# An antibody Fv against a DUF3263 protein

The target is a DUF3263 domain-containing protein from Streptomycetaceae. The site is a mostly helical surface with a short connecting loop flanked by charged side chains.

Target sequence: MTAAAPDPDAPDPDASAPDALDSGASDPGASAPDAALSDQERAVLAVERQSWPGPGAKERAIRERLGMSPVRYFQLLNALLDDRRALEEDPVTVNRLRRVREARRDRR

Starting heavy-chain (HC) and light-chain (LC) variable domains: VH: QVQLVQSGAEVKKPGASVKVSCKASGYTFTYFIIHWVRQAPGQGLEWMGYIDPDDDDTKYNEKFKGKATMTSDTSASTAYMELSSLRSDDTAVYYCARLSTGSLSGLAYWGQGTTVTVSS VL: DIVMTQSPSTLSASVGDRVTITCKASQSVLSRLAWYQQKPGKAPKLLISDASKLLSGVPSRFSGSGSGTEFTLTISSLQPDDFATYFCQQAGKMPVTFGQGTKLEIK

Here is the predicted structure of the unmutated complex.
């Protein structure tokens, strides 16, 4: 049985954590996990700071700006919301998205 | 290590078709967009489009709509581009490419290229 | 479509020279611009992403600058390995477009 898909524009508290298959650690653009946020991690937060006219526009931006599928994007976003480095860098965005995630859990 | 390995060179007659493959390794294939870029002999680079292997969503450069068809096979971690109704001006090197994981622009990973020669 | 115009089309220079290649966009691409080096028979090699970010493993003599519509690739002290064709590429708006290329030749 297929579960209802989460809203692609919001973090999904039920989304799985990133798995070993997305560990592109040898990618020239990736930064070490114990450093400041990577350029990709900052780009994810930048997409979330922006308002989107709809989920289609946001998904196109994710593919075109970040070169990744929306499913991978939301896995990264969900992990970032629990990451102390992301909270320190952009507390307004992270706290807002945490509240959205908690509100989705409470509607259950 | 991210790697894109393309199928070998092809020599075709006008009117035929060709299907170029791009096998990905070293990353989760369905997580990243594959771009296709061509280069005619002695010419610059020309973007043909992209495919998202997760759901086969595609975007074509208008110039190549009706000429190129992009598909993927997730079980083989392979993207494909088929060129139909080949003409001599389709003679080019065809590349697949992917953005780096951390970059907002720029194609960091390139296949070695597939030369397609169309001659009568 | 955003037209990317490189200048010069061909550049003759000597080892040790400072070389500048310019790329103009017909409309703003913000900072979503990349520079590539290509040698005959090889795939393009990404040098610079996001206008100014040097890729790992690219020599520090390469630098990029600019935003909006005008961008510059600079090689501060030309080395023998740097003789190649250079392309700019924008990703600010679909379709992705490339400059026509700048061939850098030994004088």
């Amino acid at each position: 049985m297929t579960a209802a898909a989460p809203d692609p524009d919001a973090p999904d508290p039920d989304a799985s954590a990133p798995d070993a298959l997305d560990s592109g650690a040898s990618d020239p653009g990736a930064s070490a996990p114990d450093a400041a946020l990577s350029d990709q991690e900052r780009a994810v937060l930048a997409v979330e700071r922006q308002s989107w006219p709809g989920p289609g526009a946001k998904e196109r931006a994710i593919r075109e700006r970040l070169g990744m599928s929306p499913v991978r994007y939301f896995q990264l976003l969900n992990a970032l919301l629990d990451d102390r480095r992301a909270l320190e860098e952009d507390p307004v965005t992270v706290n807002r998205l945490r509240r959205v995630r908690e509100a989705r859990r409470d509607r259950r | 290590q991210v790697q894109l390995v393309q199928s070998g060179a092809e020599v075709k007659k006008p009117g035929a078709s060709v299907k170029v493959s791009c096998k990905a390794s070293g990353y989760t294939f369905t997580y990243f967009i594959i771009h296709w870029v061509r280069q005619a002999p002695g010419q610059g680079l020309e973007w043909m489009g992209y495919i998202d292997p997760d759901d086969d969503d595609t975007k074509y450069n208008e110039k190549f709509k009706g000429k190129a068809t992009m598909t993927s096979d997730t079980s083989a971690s392979t993207a494909y581009m088929e060129l139909s109704s080949l003409r001599s001006d389709d003679t080019a090197v065809y590349y697949c490419a992917r953005l780096s994981t951390g970059s907002l622009s720029g194609l960091a990973y390139w296949g070695q290229g597939t030369t397609v020669t169309v001659s009568s | 479509d955003i037209v990317m115009t490189q200048s010069p089309s061909t550049l003759s220079a000597s080892v040790g020279d400072r070389v500048t290649i310019t790329c103009k966009a017909s409309q703003s691409v913000l900072s979503r611009l990349a520079w590539y080096q290509q040698k005959p028979g090889k795939a393009p090699k990404l040098l610079i992403s996001d206008a100014s970010k040097l890729l790992s493993g690219v020599p520090s003599r390469f630098s990029g600058s600019g935003s909006g519509t005008e961008f510059t690739l600079t090689i501060s002290s030309l080395q023998p390995d740097d003789f190649a064709t250079y392309f700019c590429q924008q990703a600010g708006k679909m379709p992705v477009t490339f400059g026509q290329g700048t061939k850098l030749e030994i004088k």

All structures and binding effects here are computed predictions, not measurements. Numbering is sequential along each chain; binder residues carry HC or LC, and all others belong to the target. Each mutant is built on and compared with the working design, the best so far, initially the starting Fv.

## The heavy-chain loops around target R63 to Q75

After HC Y50→H and HC T101→R, the binder is predicted to hold the target far more loosely than the working design does. HC Y50 lies against E64 and hydrogen-bonds to it, while HC T101 makes a backbone hydrogen bond to Q40. The mutant cannot be placed reliably, so its contacts are unknown. Histidine may fall short of E64, or arginine may crowd the interface.

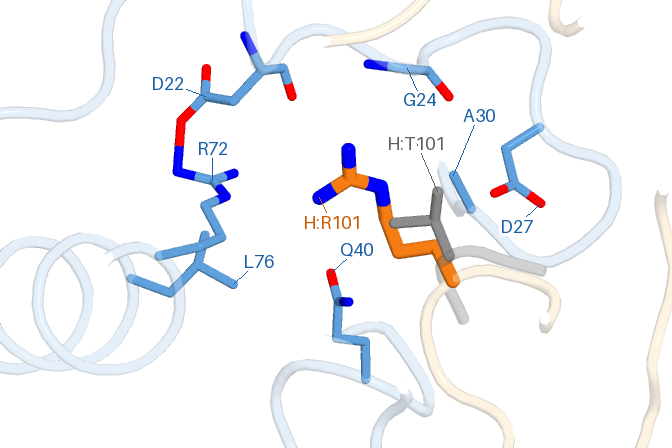
HC T101→R near target Q40 and D22, with the old side chain gray, the new one orange and target residues blue. The close-ups each come from a single predicted structure, whose polar contacts are dashed; only those that persist from model to model count as bonds in the text.

The HC Y31→N, HC F32→L variant is a much weaker predicted binder. In CDR-H1, HC Y31 pairs backbones with S69, rests on R72 and hydrogen-bonds to Q75, while HC F32 leans on M68. No dependable complex emerges, perhaps because removing both rings sacrifices too much contact surface.

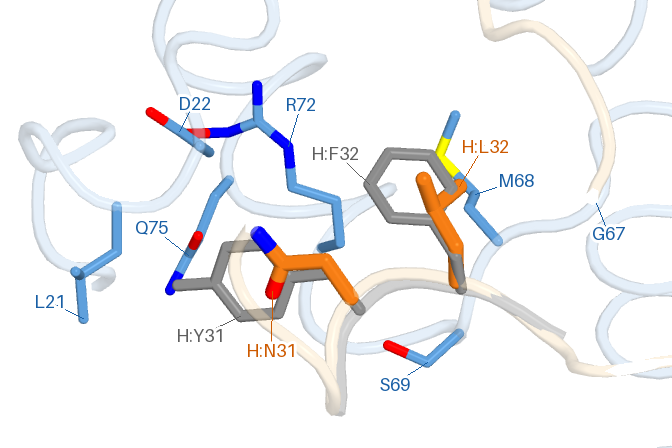
HC Y31→N and HC F32→L beside target M68, S69, R72 and Q75.

The expected effect of HC Y31→N with LC R32→W is much weaker binding. LC R32 lies against R65, positive charge beside positive charge, so tryptophan could relieve a repulsion. Any relief seems insufficient with the tyrosine also gone, though the mutant's position is unresolved.

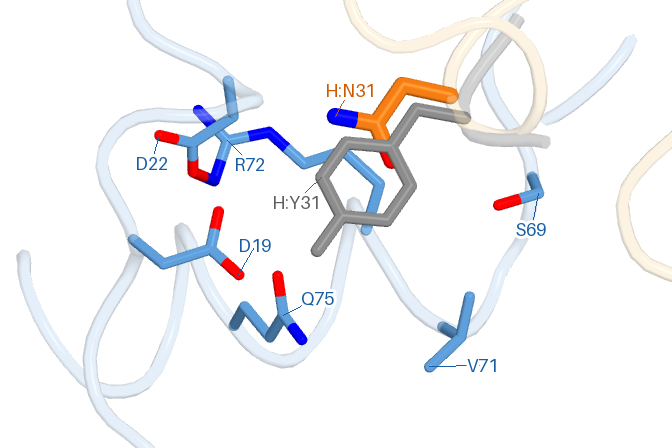
HC Y31→N among target S69, V71, R72 and Q75.

Predicted binding after HC T28→V and HC Y31→K is far worse than that of the working design. HC T28 has no lasting contact, and the new arrangement is uncertain. Suspicion falls on the lysine, which would bring positive charge toward R72.

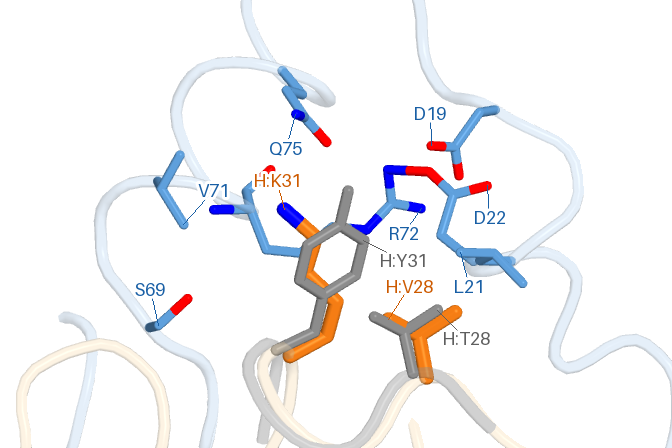
HC T28→V and HC Y31→K, with target S69, R72 and Q75.

After HC Y50→R and HC D52→Y, the modelled grip is far looser. These CDR-H2 changes remove the tyrosine that bonds to E64 and an aspartate that touches S69 and forms a salt bridge with R63. No trustworthy pose results; trading an acid for bulk while adding positive charge plausibly suits R63 poorly.

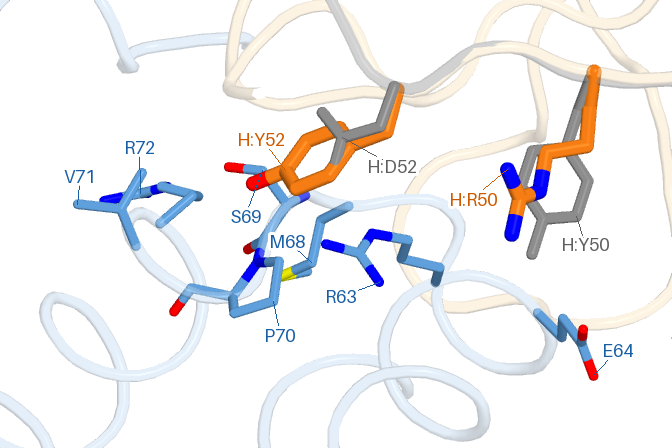
HC Y50→R and HC D52→Y near target R63, E64 and S69.

The HC T28→V, HC F32→H variant is a stronger predicted binder and becomes the working design. HC position 28 still makes no sustained contact. Where phenylalanine pressed on M68, histidine only brushes G67, M68 and S69, and the pose shifts. A smaller, more polar ring may let the loops settle together, but neither change is tested alone.

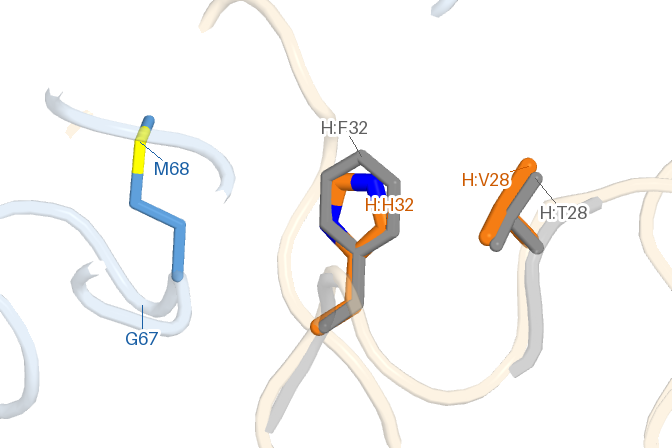
HC T28→V and HC F32→H, with target G67 and M68.

## The target's G67 to S69 loop and its flanks

The computed effect of HC Y31→S with HC I33→W is much weaker binding. HC I33 nestles against R63, G67 and M68 and shares a backbone hydrogen bond with G67. The mutant has no reliable placement. Tryptophan may pry those backbones apart, while serine offers R72 little surface.

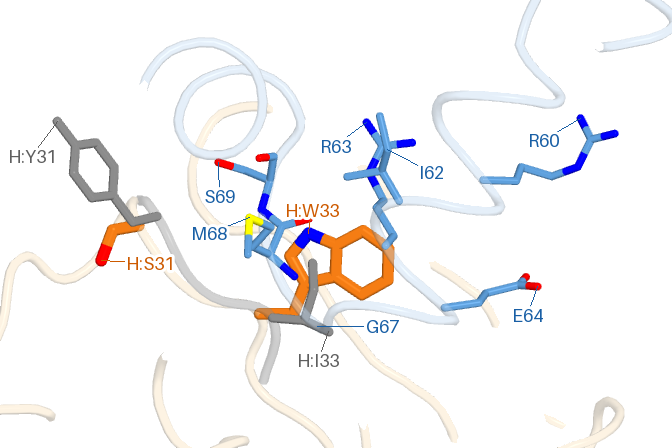
HC Y31→S and HC I33→W beside target R63, G67, M68 and S69.

Binding after HC D52→N and HC K59→H is predicted to be far worse. HC K59 only grazes E64, whereas HC D52 pairs its charge with R63. The new contacts cannot be established, but asparagine keeps roughly the shape of aspartate, making the lost negative charge a likely cause.

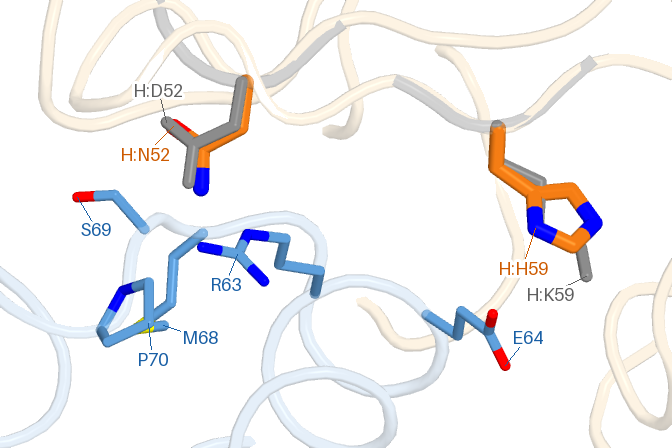
HC D52→N and HC K59→H near target R63, E64 and S69.

After HC H32→G and HC R98→K, the binder is expected to hold on about as tightly as the working design, which is retained. The pose shifts, glycine keeps just a faint touch on G67, and neither residue at HC position 98 steadily engages the target. A ring at HC position 32 appears dispensable.

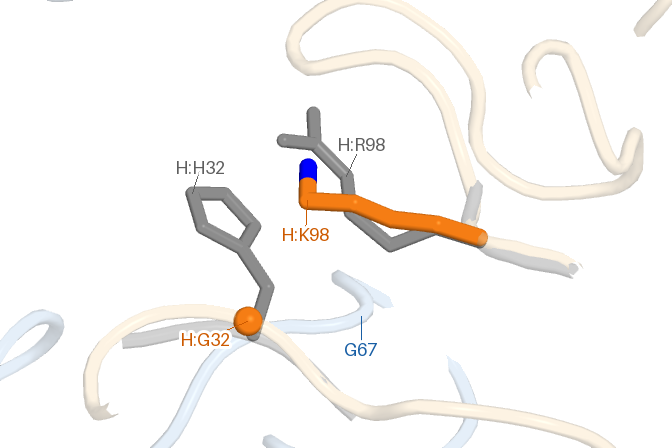
HC H32→G and HC R98→K, with target G67.

The HC Y31→I, HC S100→Y variant is modelled as a far weaker binder. HC S100 has no persistent contact beforehand, and the mutant's pose is unclear. Branched isoleucine may be a poor substitute for a flat ring against R72, or the new tyrosine may crowd CDR-H3.

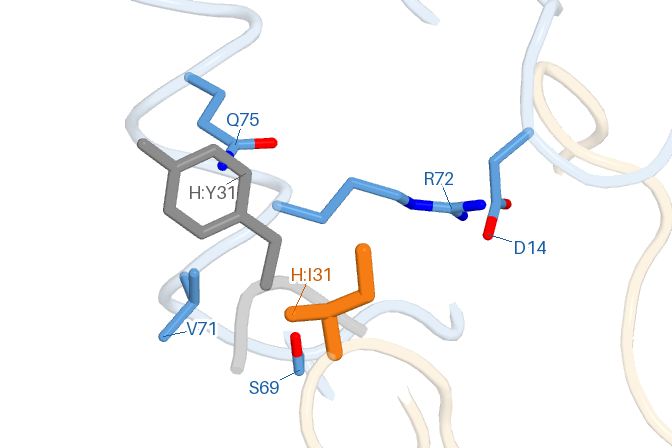
HC Y31→I near target S69, V71, R72 and Q75.

The predicted effect of HC I33→N with HC L99→Q is that binding weakens greatly. HC I33 sits against the target loop, and HC L99 skims L66 and G67. With no credible pose to inspect, we can only infer that polar amides are costly to bury where these hydrophobic side chains sat.

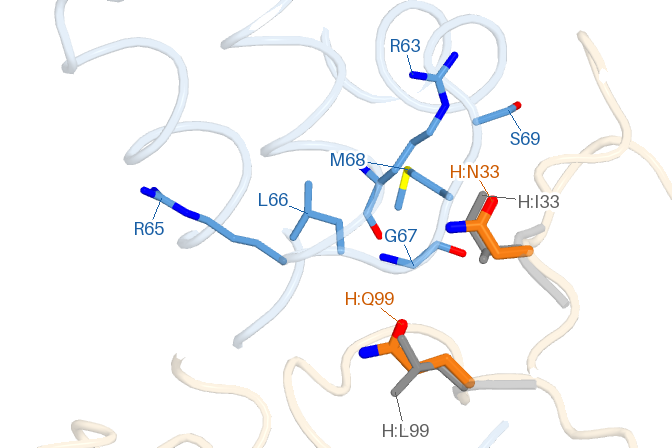
HC I33→N and HC L99→Q around target R63, L66, G67 and M68.

## The edge of CDR-H2 and the CDR-H3 loop

Computed binding after HC D57→K and LC L33→F is better than that of the working design, and both changes carry forward. Lysine still lies against R63 but loses the aspartate's salt bridge, while LC position 33 has no stable contact before or after. The pose shifts, and HC T101 now rests against Q40. The contacts do not readily explain the gain, though they suggest this salt bridge is expendable.

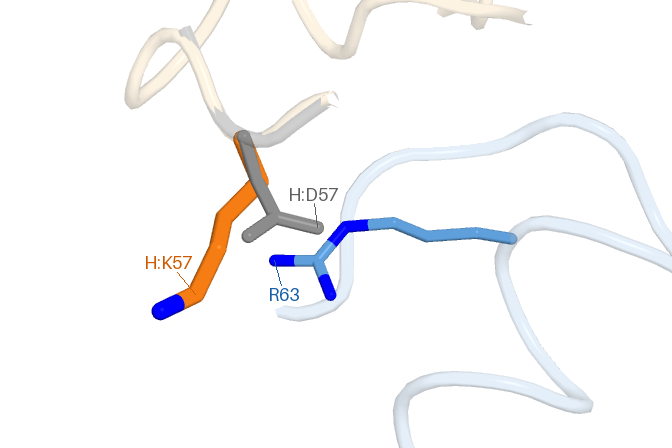
HC D57→K beside target R63.

After HC S100→A and HC G102→R, the predicted hold is far looser. HC position 100 remains without a steady partner. The glycine lightly touched D39, Q40 and A43; arginine instead lies against D27 and forms a salt bridge with it, in a different pose. A long side chain may not fit where glycine sat.

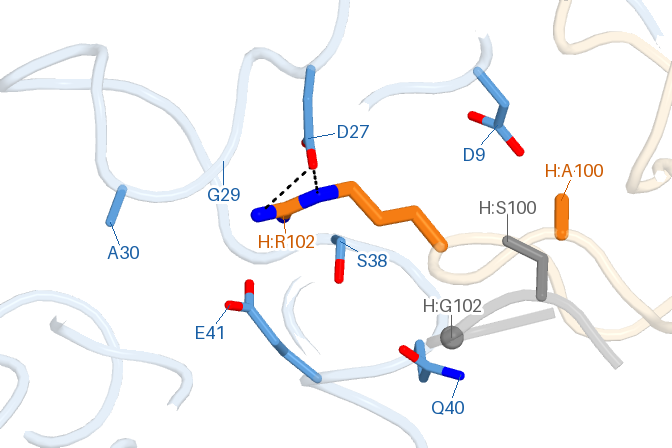
HC S100→A and HC G102→R, with target D27, Q40 and E41.

The HC V28→W, HC G102→K variant is a much weaker computed binder. Tryptophan reaches P6 and P13, and lysine forms a salt bridge with D19. As the pose shifts, HC L104 gains contact with D39 and HC D54 leaves S69. New contacts with the probably flexible N-terminal region may not repay a disturbance at the centre.

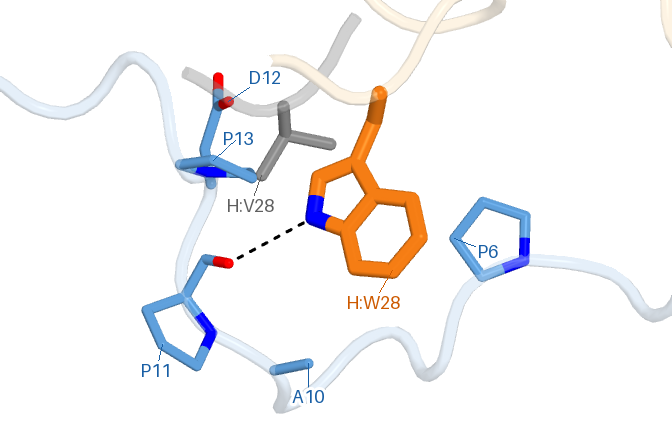
HC V28→W near target P6 and P13.

The expected effect of HC Y31→N with HC L104→V is weaker binding. Asparagine keeps the S69 backbone bond and the R72 contact, and adds a hydrogen bond to D22. HC L104 rests on R65 in the working design, but valine scarcely reaches it. Either change could be responsible, although the earlier mutants point toward loss of the tyrosine.

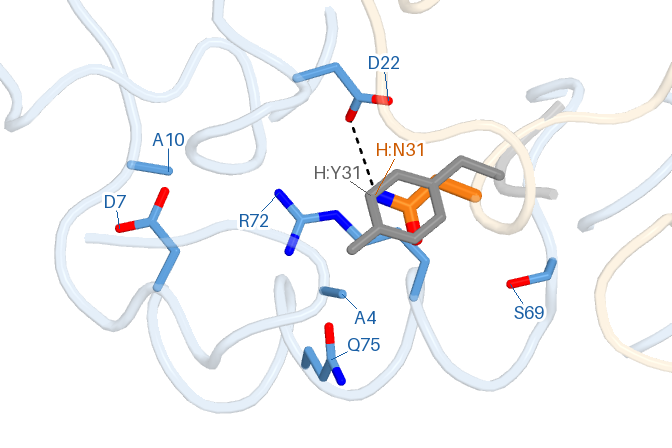
HC Y31→N among target D22, S69 and R72.

Predicted binding after HC K57→W and HC L104→S is better, and this mutant becomes the working design. Tryptophan lies against R60 as well as R63, while serine only grazes E64 and R65 in a shifted pose. A broad aromatic face suits arginines and may outweigh the lost leucine contact, though the changes are not separated.

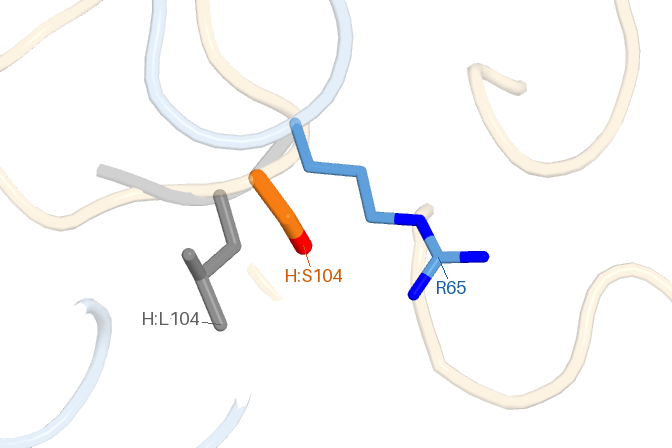
HC L104→S beside target R65.

## The whole interface

The best design combines HC T28→V, HC F32→H, HC D57→W, HC L104→S and LC L33→F. It is predicted to bind far better than the start, with moderate confidence in the modelled interface.

Its sequences: VH: QVQLVQSGAEVKKPGASVKVSCKASGYVFTYHIIHWVRQAPGQGLEWMGYIDPDDDWTKYNEKFKGKATMTSDTSASTAYMELSSLRSDDTAVYYCARLSTGSSSGLAYWGQGTTVTVSS VL: DIVMTQSPSTLSASVGDRVTITCKASQSVLSRFAWYQQKPGKAPKLLISDASKLLSGVPSRFSGSGSGTEFTLTISSLQPDDFATYFCQQAGKMPVTFGQGTKLEIK

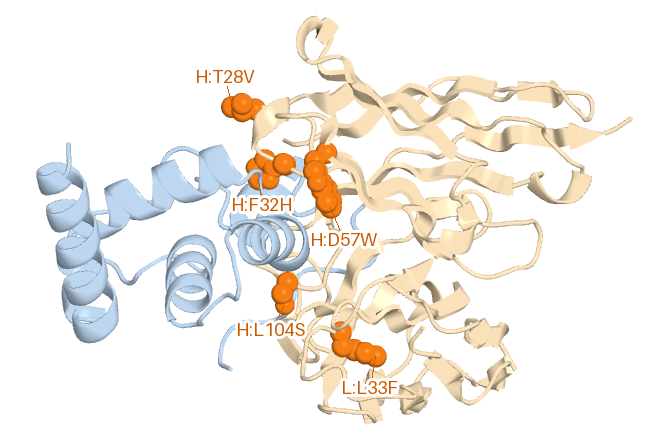
The final complex, with the target pale blue, the binder pale orange and side chains that differ from the start as orange spheres.

The predictions favor a binder that clasps the target loop through backbone hydrogen bonds, from HC T30 and HC Y31 to S69 and from HC I33 to G67. Since changes always come in pairs, side-chain preferences are inferences: tyrosine at HC 31 against R72, a medium-sized hydrophobic residue at HC 33, tyrosine at HC 50 for E64, and an acid at HC 52, which joins HC D55 in pairing with R63.

Around this core, they favor tryptophan at HC 57 against R60 and R63, and accept histidine or glycine at HC 32 and serine at HC 104. CDR-H3 adds contacts with D22 and Q40, and LC K53 pairs with D39. The predictions argue against replacing HC Y31, neutralizing HC D52, making HC I33 bulky or polar, and exchanging HC G102 for a long basic residue, even one that gains a salt bridge.